The target is a putative DNA-binding transcriptional regulator from Enterobacteriaceae.

Target sequence: MGWQTRMLELRDKQLIGTNHYHQIRSTLFMMMEWDAEIRERIGVLNYIQQRTGISRSVIAEVLSALRKREYIQMNKGKLVSVTRLPDDY

Starting nanobody (VHH) sequence: QVQLVESGGGLVQAGGSLRLSCAASGRTFGIDLAGWFRQAPGKEREFVAVVLIKVPDADYAHSVKGRFTISRDNAKNTVYLQMNSLKPEDTAVYYCAVNDPDDPNIRFAYWGQGTQVTVSS

The predicted pose of the binder on its target:
Amino acid sequence: MGWQTRMLELRDKQLIGTNHYHQIRSTLFMMMEWDAEIRERIGVLNYIQQRTGISRSVIAEVLSALRKREYIQMNKGKLVSVTRLPDDY
Amino acid sequence: QVQLVESGGGLVQAGGSLRLSCAASGRTFGIDLAGWFRQAPGKEREFVAVVLIKVPDADYAHSVKGRFTISRDNAKNTVYLQMNSLKPEDTAVYYCAVNDPDDPNIRFAYWGQGTQVTVSS
């Protein structure tokens, strides 16, 4: 159940384009530059949807995979931290 | 350049309600979140509420949760703060703020001049 395997499964089901991960990754890094007070008040899925237009289900699958690998930490749908985001899958 | 104008403040008795408005003009394309802040005399400005502009998502300071509701009307480039069950401790100048439409990393770059809310006991 590795990160790369999960992302390849999503791509194989044609649920994400290759560019979707990069858009999500870029948005996560942008949010980490915010003050924590604001970052921890905005749903990370909702903000990514607003910025990228990617479907909620695709965003949720990517966030779940990142969270399971401990690349990101979330609390009640809010972004707490980013340890390291892989460049590709 | 974004210009923000708050309105709707005033004097109200405890338990009453007010609705604040924040009308945005200028370069409003690219605004993706808005917030309300307040500052009472002798205190630092404090967060009240924040909302995403395009995808509904809002959060509130603990002290106002359940009493205040932030909303927006995108056709009018206007953000609202509905304040119910007002208390004297809500007395403050209320400011709205939005992100820099050209740099989303600058969360609260543009601010209004403020509107006074006074809640009498």

All structures here, and all verdicts on whether a change strengthens, weakens or maintains binding, are computed rather than measured.

## Round 1: positions 54 and 55

The binder's CDR2 takes K to L at position 54 and V to Y at position 55, and predicted binding is reduced. L54 behaves much like the lysine, resting against target Q50 and hydrogen bonding to it through the backbone. Y55 still touches target N46, Q49 and Q50, but trades the valine's backbone hydrogen bond to Q50 for a bond to Q49. The bulky ring may pull the loop backbone out of place, although the two substitutions are not separated here. The starting design remains the baseline.

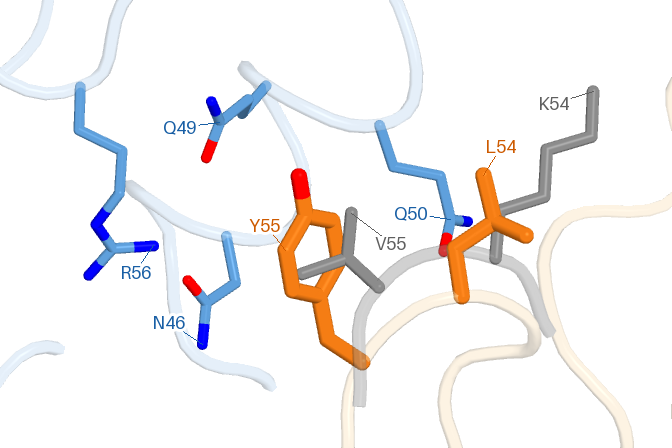
V to Y at position 55 and K to L at position 54, with old side chains gray, new ones orange, and target N46, Q49, Q50 and R56 blue. Here and below, any dashes link polar atoms that lie close in one sampled model; the text counts only contacts that most of the models share.

## Round 2: positions 32 and 52

D to Q at position 32, in CDR1, together with L to W at position 52, in CDR2, comes out far behind in the prediction. In the baseline, binder D32 forms a salt bridge with target R51, a hydrogen bond to Y47 and a backbone hydrogen bond to Q50. Binder L52 nestles among target I42, N46, Y47 and Q50. The variant cannot be placed reliably on the target, so its contacts are unknown. Tryptophan may simply be too large for the space leucine fills. Neither substitution is kept.

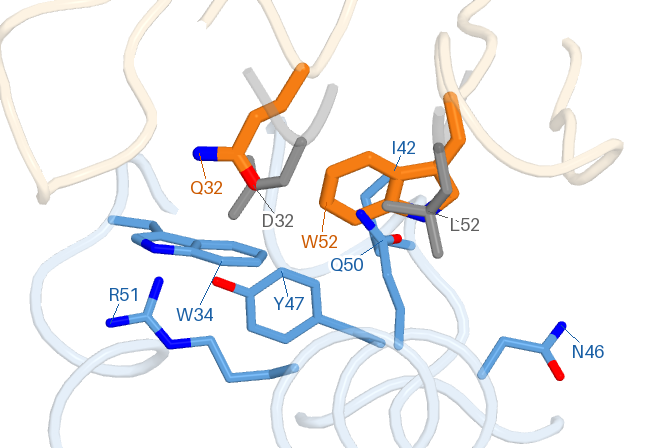
L to W at position 52 and D to Q at position 32, with target W34, I42, N46, Y47, Q50 and R51.

## Round 3: positions 32 and 59

Pairing D to Y at position 32 with D to Q at position 59 is computed to be strongly unfavorable. Each of these binder aspartates meets a target arginine in the baseline: D32 with R51, and D59 with R41. Neutral replacements cannot form those salt bridges, and tyrosine adds considerable bulk. No dependable model of the complex emerges to show which change matters, and the baseline stands.

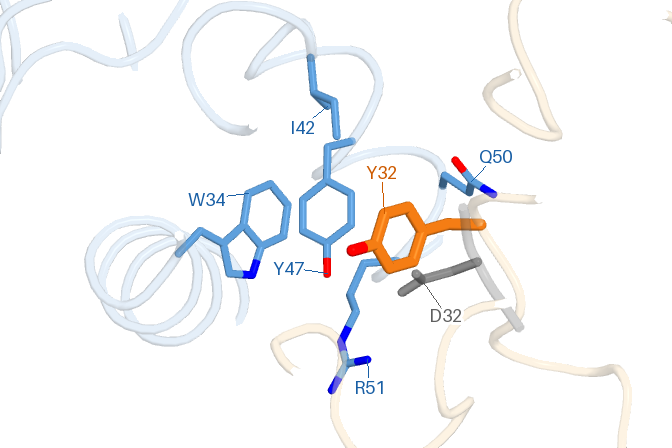
D to Y at position 32, with target W34, I42, Y47, Q50 and R51.

## Round 4: positions 32 and 55

With D to I at position 32 and V to H at position 55, predicted binding falls sharply. Again the binder finds no convincing placement. Isoleucine cannot reproduce the aspartate's polar bonds to target Y47 and R51, while histidine puts a polar ring where valine lies against target N46, Q49 and Q50. It is tempting to blame the lost charge at position 32, but each loss has come with a second substitution that could be responsible. Both are discarded.

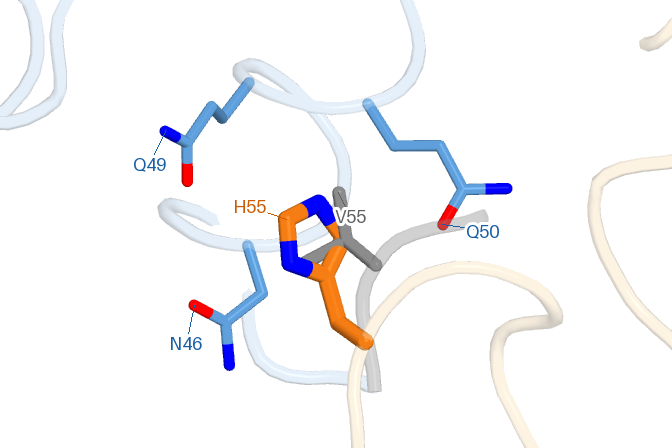
V to H at position 55, beside target N46, Q49 and Q50.

## Round 5: positions 52 and 104

L to R at position 52 and P to V at position 104, in CDR3, leave the design far behind in the prediction. Its bound arrangement is too uncertain to read. Arginine brings a long, charged side chain to a spot bordered by target I42 and Y47, which probably suits leucine better. Replacing binder P104, which leans on target M30 and R51, could also loosen CDR3. The baseline does not change.

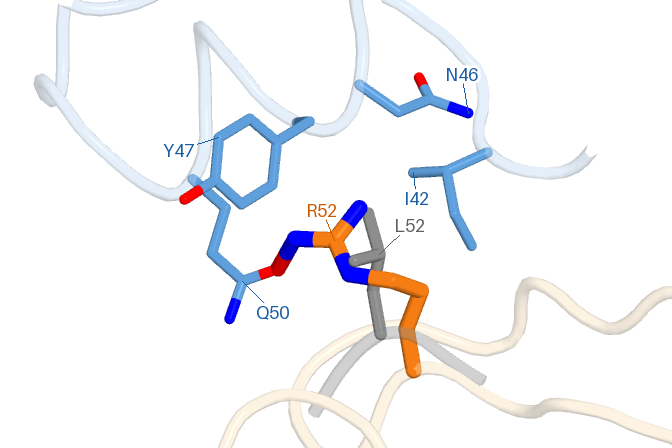
L to R at position 52, among target I42, N46, Y47 and Q50.

## Round 6: positions 57 and 105

The combination of D to V at position 57 and N to P at position 105 is computed to be unfavorable. Binder D57 originally hydrogen bonds to target N46 and the backbone of G43, and binder N105 to target E33. In the variant, V57 contacts target I42, N46, Y47 and Q50, and P105 meets target W34.

The whole binder shifts. It gains some nonpolar contacts, but its D32 loses hold of target Y47 and Q50. The new packing apparently does not repay the lost hydrogen bonds, and the pair is set aside.

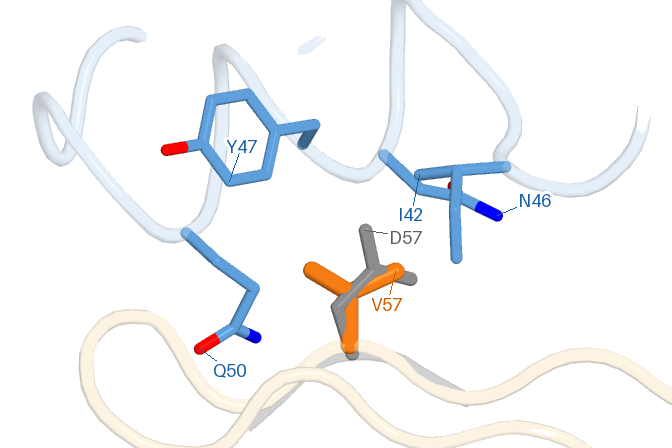
D to V at position 57, with the old binder overlaid on the new pose and target I42, N46, Y47 and Q50 shown.

## Round 7: positions 53 and 55

After I to S at position 53 and V to Q at position 55, predicted binding is greatly reduced. S53 preserves the backbone hydrogen bond to target Q50. Q55, however, touches only target N46, giving up the valine's contacts with Q49 and Q50, and binder L52 also parts from Q50. This suggests that CDR2 needs to sit closely against this target helix, though either substitution could be what unseats it. The starting design is still the baseline.

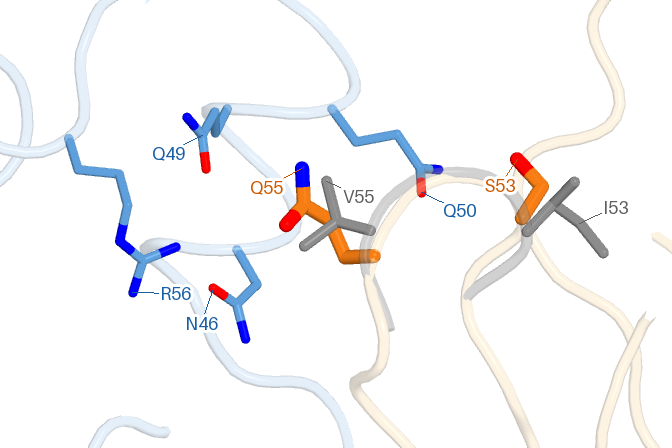
V to Q at position 55 and I to S at position 53, with the old binder overlaid on the new pose near target N46, Q49, Q50 and R56.

## Round 8: positions 32 and 106

D to E at position 32 with I to L at position 106 comes out ahead in the prediction. E32 retains the aspartate's interactions with target Y47, Q50 and R51. The visible gain is in CDR3: I106 has no consistent contact, whereas L106 lies against target W34 and Y47, while binder R107 leaves W34. Leucine branches farther from the backbone than isoleucine and may reach these aromatic rings more easily. Neither substitution is tested alone, and both enter the new baseline.

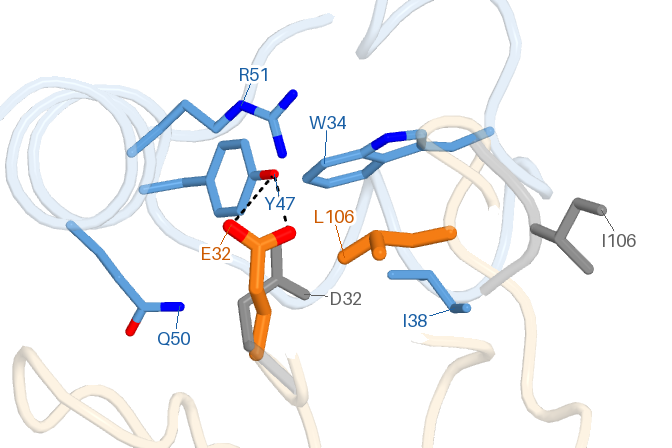
D to E at position 32 and I to L at position 106, with target W34, I38, Y47, Q50 and R51.

## Round 9: positions 32 and 33

E to D at position 32 and L to V at position 33 leave predicted binding essentially unchanged. Here D32 lacks the salt bridge to target R51 but adds a hydrogen bond to Q50. Binder L33 touches target I38 and I42, while the shorter valine reaches only I38. Binder R107 also picks up target D35, so small gains and losses may cancel. The baseline keeps E32 and L33.

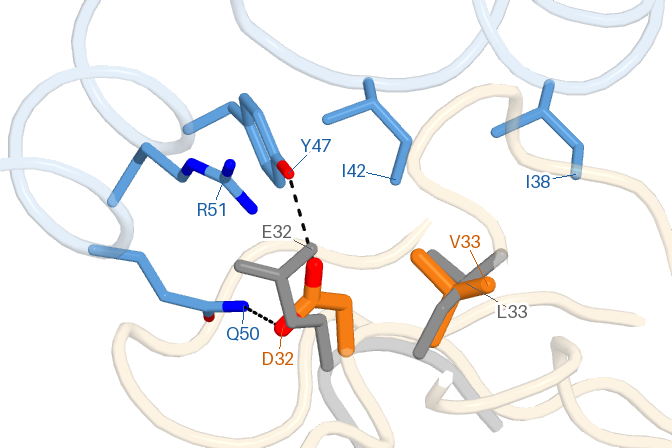
E to D at position 32 and L to V at position 33, with target I38, I42, Y47, Q50 and R51.

## Round 10: positions 57 and 106

Introducing D to Y at position 57 and L to M at position 106 is computed to be highly unfavorable. No trustworthy complex results. In the baseline, the small binder D57 bonds to the backbone of target G43 and sits against N46, where a tyrosine ring may not fit. Flexible methionine might also settle less well than leucine on target W34 and Y47. Neither is carried forward.

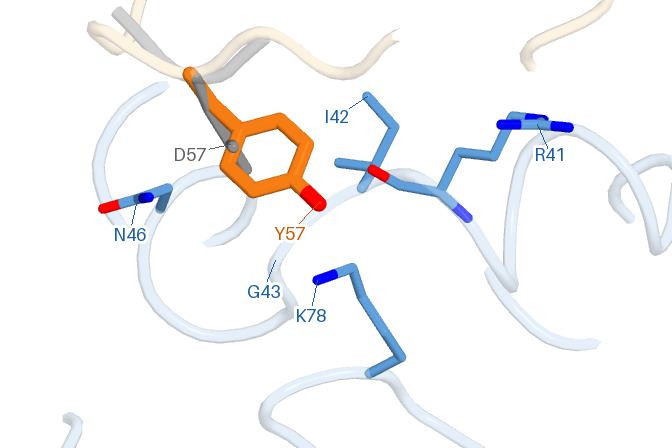
D to Y at position 57, with the variant overlaid on the earlier pose beside target R41, I42, G43, N46 and K78.

## Round 11: position 105

On its own, N to P at position 105 improves predicted binding. Both residues rest against target E33, and the neighboring binder L106 now also reaches target I38. Proline restricts the backbone, so it may hold CDR3 in a shape that presents the leucine well. The result points to V57 as the likelier problem in round 6, although the baseline differs. P105 joins the baseline.

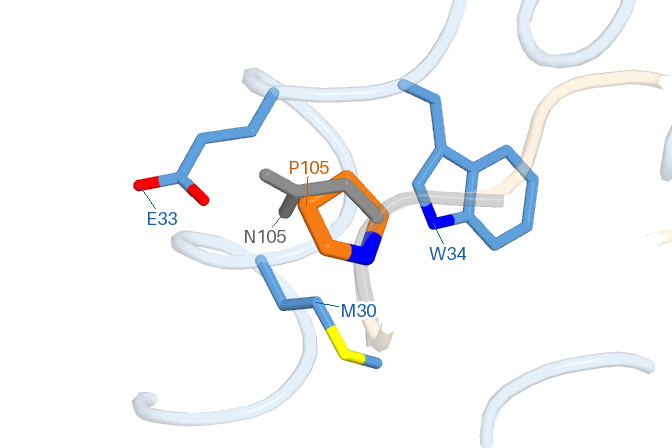
N to P at position 105, near target M30, E33 and W34.

## Round 12: position 54

K to L at position 54, now made alone, comes out level in the prediction. Either residue touches target Q50 and bonds to it through the backbone, an interaction that needs no particular side chain. By inference, the setback in round 1 owes more to the tyrosine at position 55. The baseline retains K54.

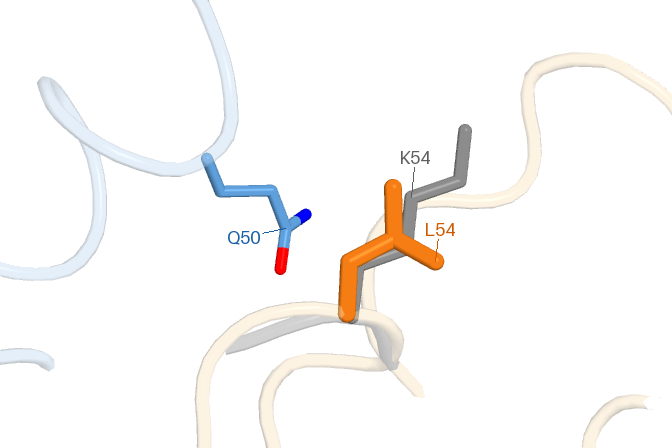
K to L at position 54, next to target Q50.

## Round 13: positions 31 and 108

Together, I to V at position 31 and F to Y at position 108 are computed to be favorable. Neither residue at position 31 makes lasting contact with the target, and Y108 lies on target I38 just as phenylalanine does. Elsewhere, binder Y60 in the framework gains a backbone hydrogen bond to target R41. The local contacts do not explain the improvement or assign it to one substitution. Both pass into the baseline.

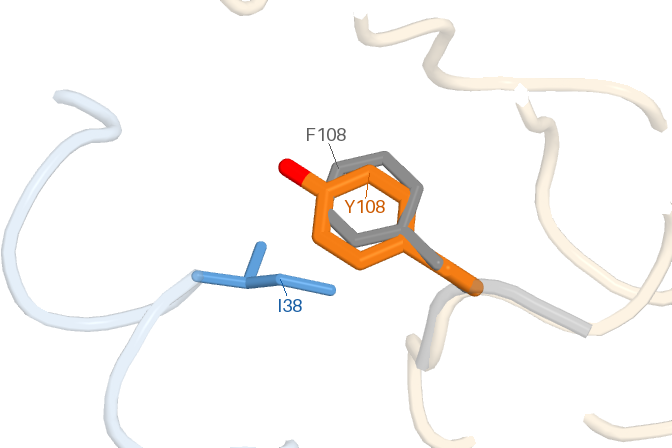
F to Y at position 108, with target I38.

## Round 14: position 53

I to N at position 53 comes out behind in the prediction. Isoleucine only grazes target Q50, whereas asparagine makes a backbone hydrogen bond to it. Yet binder L33 loses contact with target I42, and binder R107 loses its hydrogen bond to the backbone of target E33. Isoleucine may help support the binder's loops, which would also fit the result with serine in round 7. I53 stays.

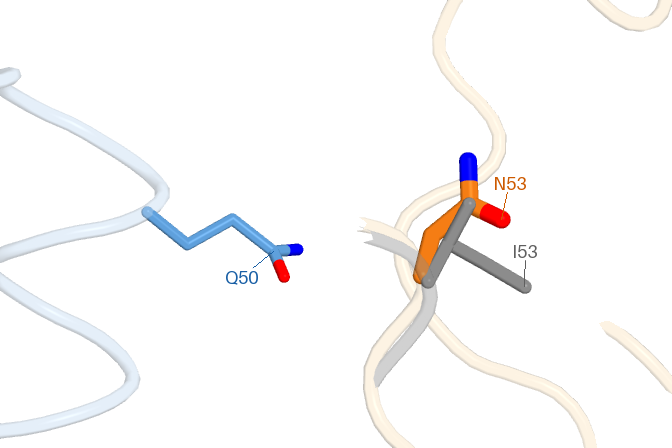
I to N at position 53, beside target Q50.

## Round 15: position 32

With E to A at position 32, predicted binding is about the same. Alanine keeps the backbone hydrogen bond to target Q50 but gives up the contacts with Y47 and the salt bridge with R51. Binder L33 also loses target I38.

A salt bridge can contribute little overall, because charged groups must shed water to form it. The large drops in rounds 2 to 4 therefore probably reflect the accompanying substitutions, or a poor fit of those particular residues at position 32, more than lost charge. E32 remains in the baseline.

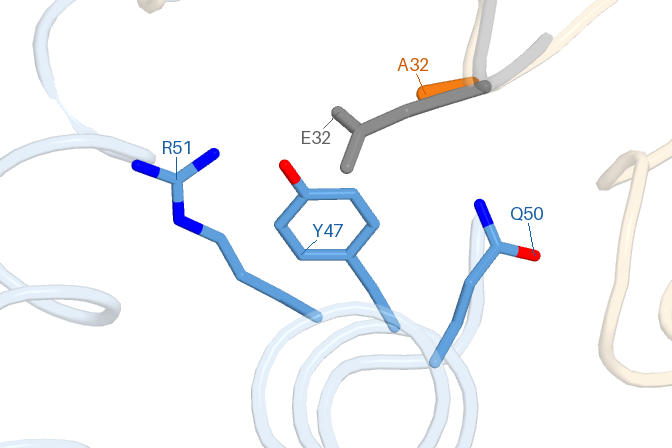
E to A at position 32, with target Y47, Q50 and R51.

## Round 16: position 50

V to G at position 50 greatly reduces predicted binding. The valine presses against target R41 and I42, and glycine has no side chain to take its place. The losses spread: binder Y60 no longer bonds to target R41, binder P105 leaves target E33, and binder L106 leaves target Y47. A cavity, a more flexible backbone or both could account for this. V50 is retained.

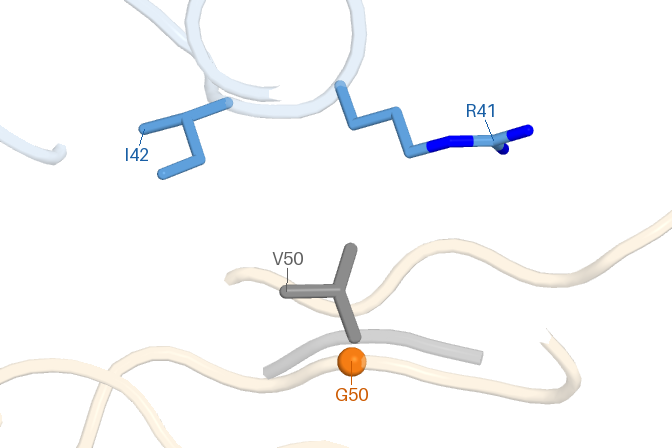
V to G at position 50, with target R41 and I42.

## What the predictions favor

The best design is the baseline from round 13, which comes out far ahead of the start in the prediction and has a confidently modelled interface. It carries I to V at position 31, D to E at position 32, N to P at position 105, I to L at position 106 and F to Y at position 108.

Final sequence: QVQLVESGGGLVQAGGSLRLSCAASGRTFGVELAGWFRQAPGKEREFVAVVLIKVPDADYAHSVKGRFTISRDNAKNTVYLQMNSLKPEDTAVYYCAVNDPDDPPLRYAYWGQGTQVTVSS

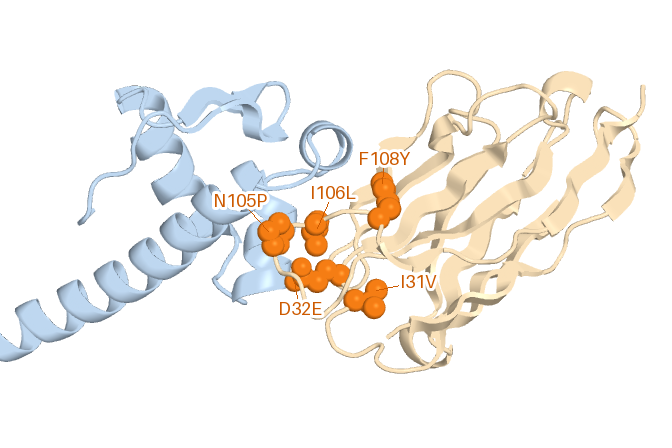
The final complex, with the target pale blue, the binder pale orange and side chains that differ from the start as orange spheres.

The predictions favor compact hydrophobic side chains in CDR2: V50 against target R41 and I42, L52 among target I42, N46, Y47 and Q50, and V55 beside target Q49 and Q50. Backbone hydrogen bonds to Q50 accompany this packing, and binder I53 appears to support it. The best design also keeps a small acidic residue at position 57 for target G43 and N46, and an acid at position 59 for target R41. The evidence is direct for positions 50 and 53, while that for 52, 55, 57 and 59 comes from paired substitutions.

In CDR3, the favored arrangement is proline at position 105, leucine at 106 against target W34, I38 and Y47, and an aromatic residue at 108 on target I38. Positions 32 and 54 can each lose their charge, to alanine and leucine respectively, with little change in predicted binding.

The predictions argue against removing the side chain at position 50 or making position 53 polar. More tentatively, they disfavor large or charged residues at 52, bulkier or polar ones at 55, and hydrophobic or aromatic replacements at 57.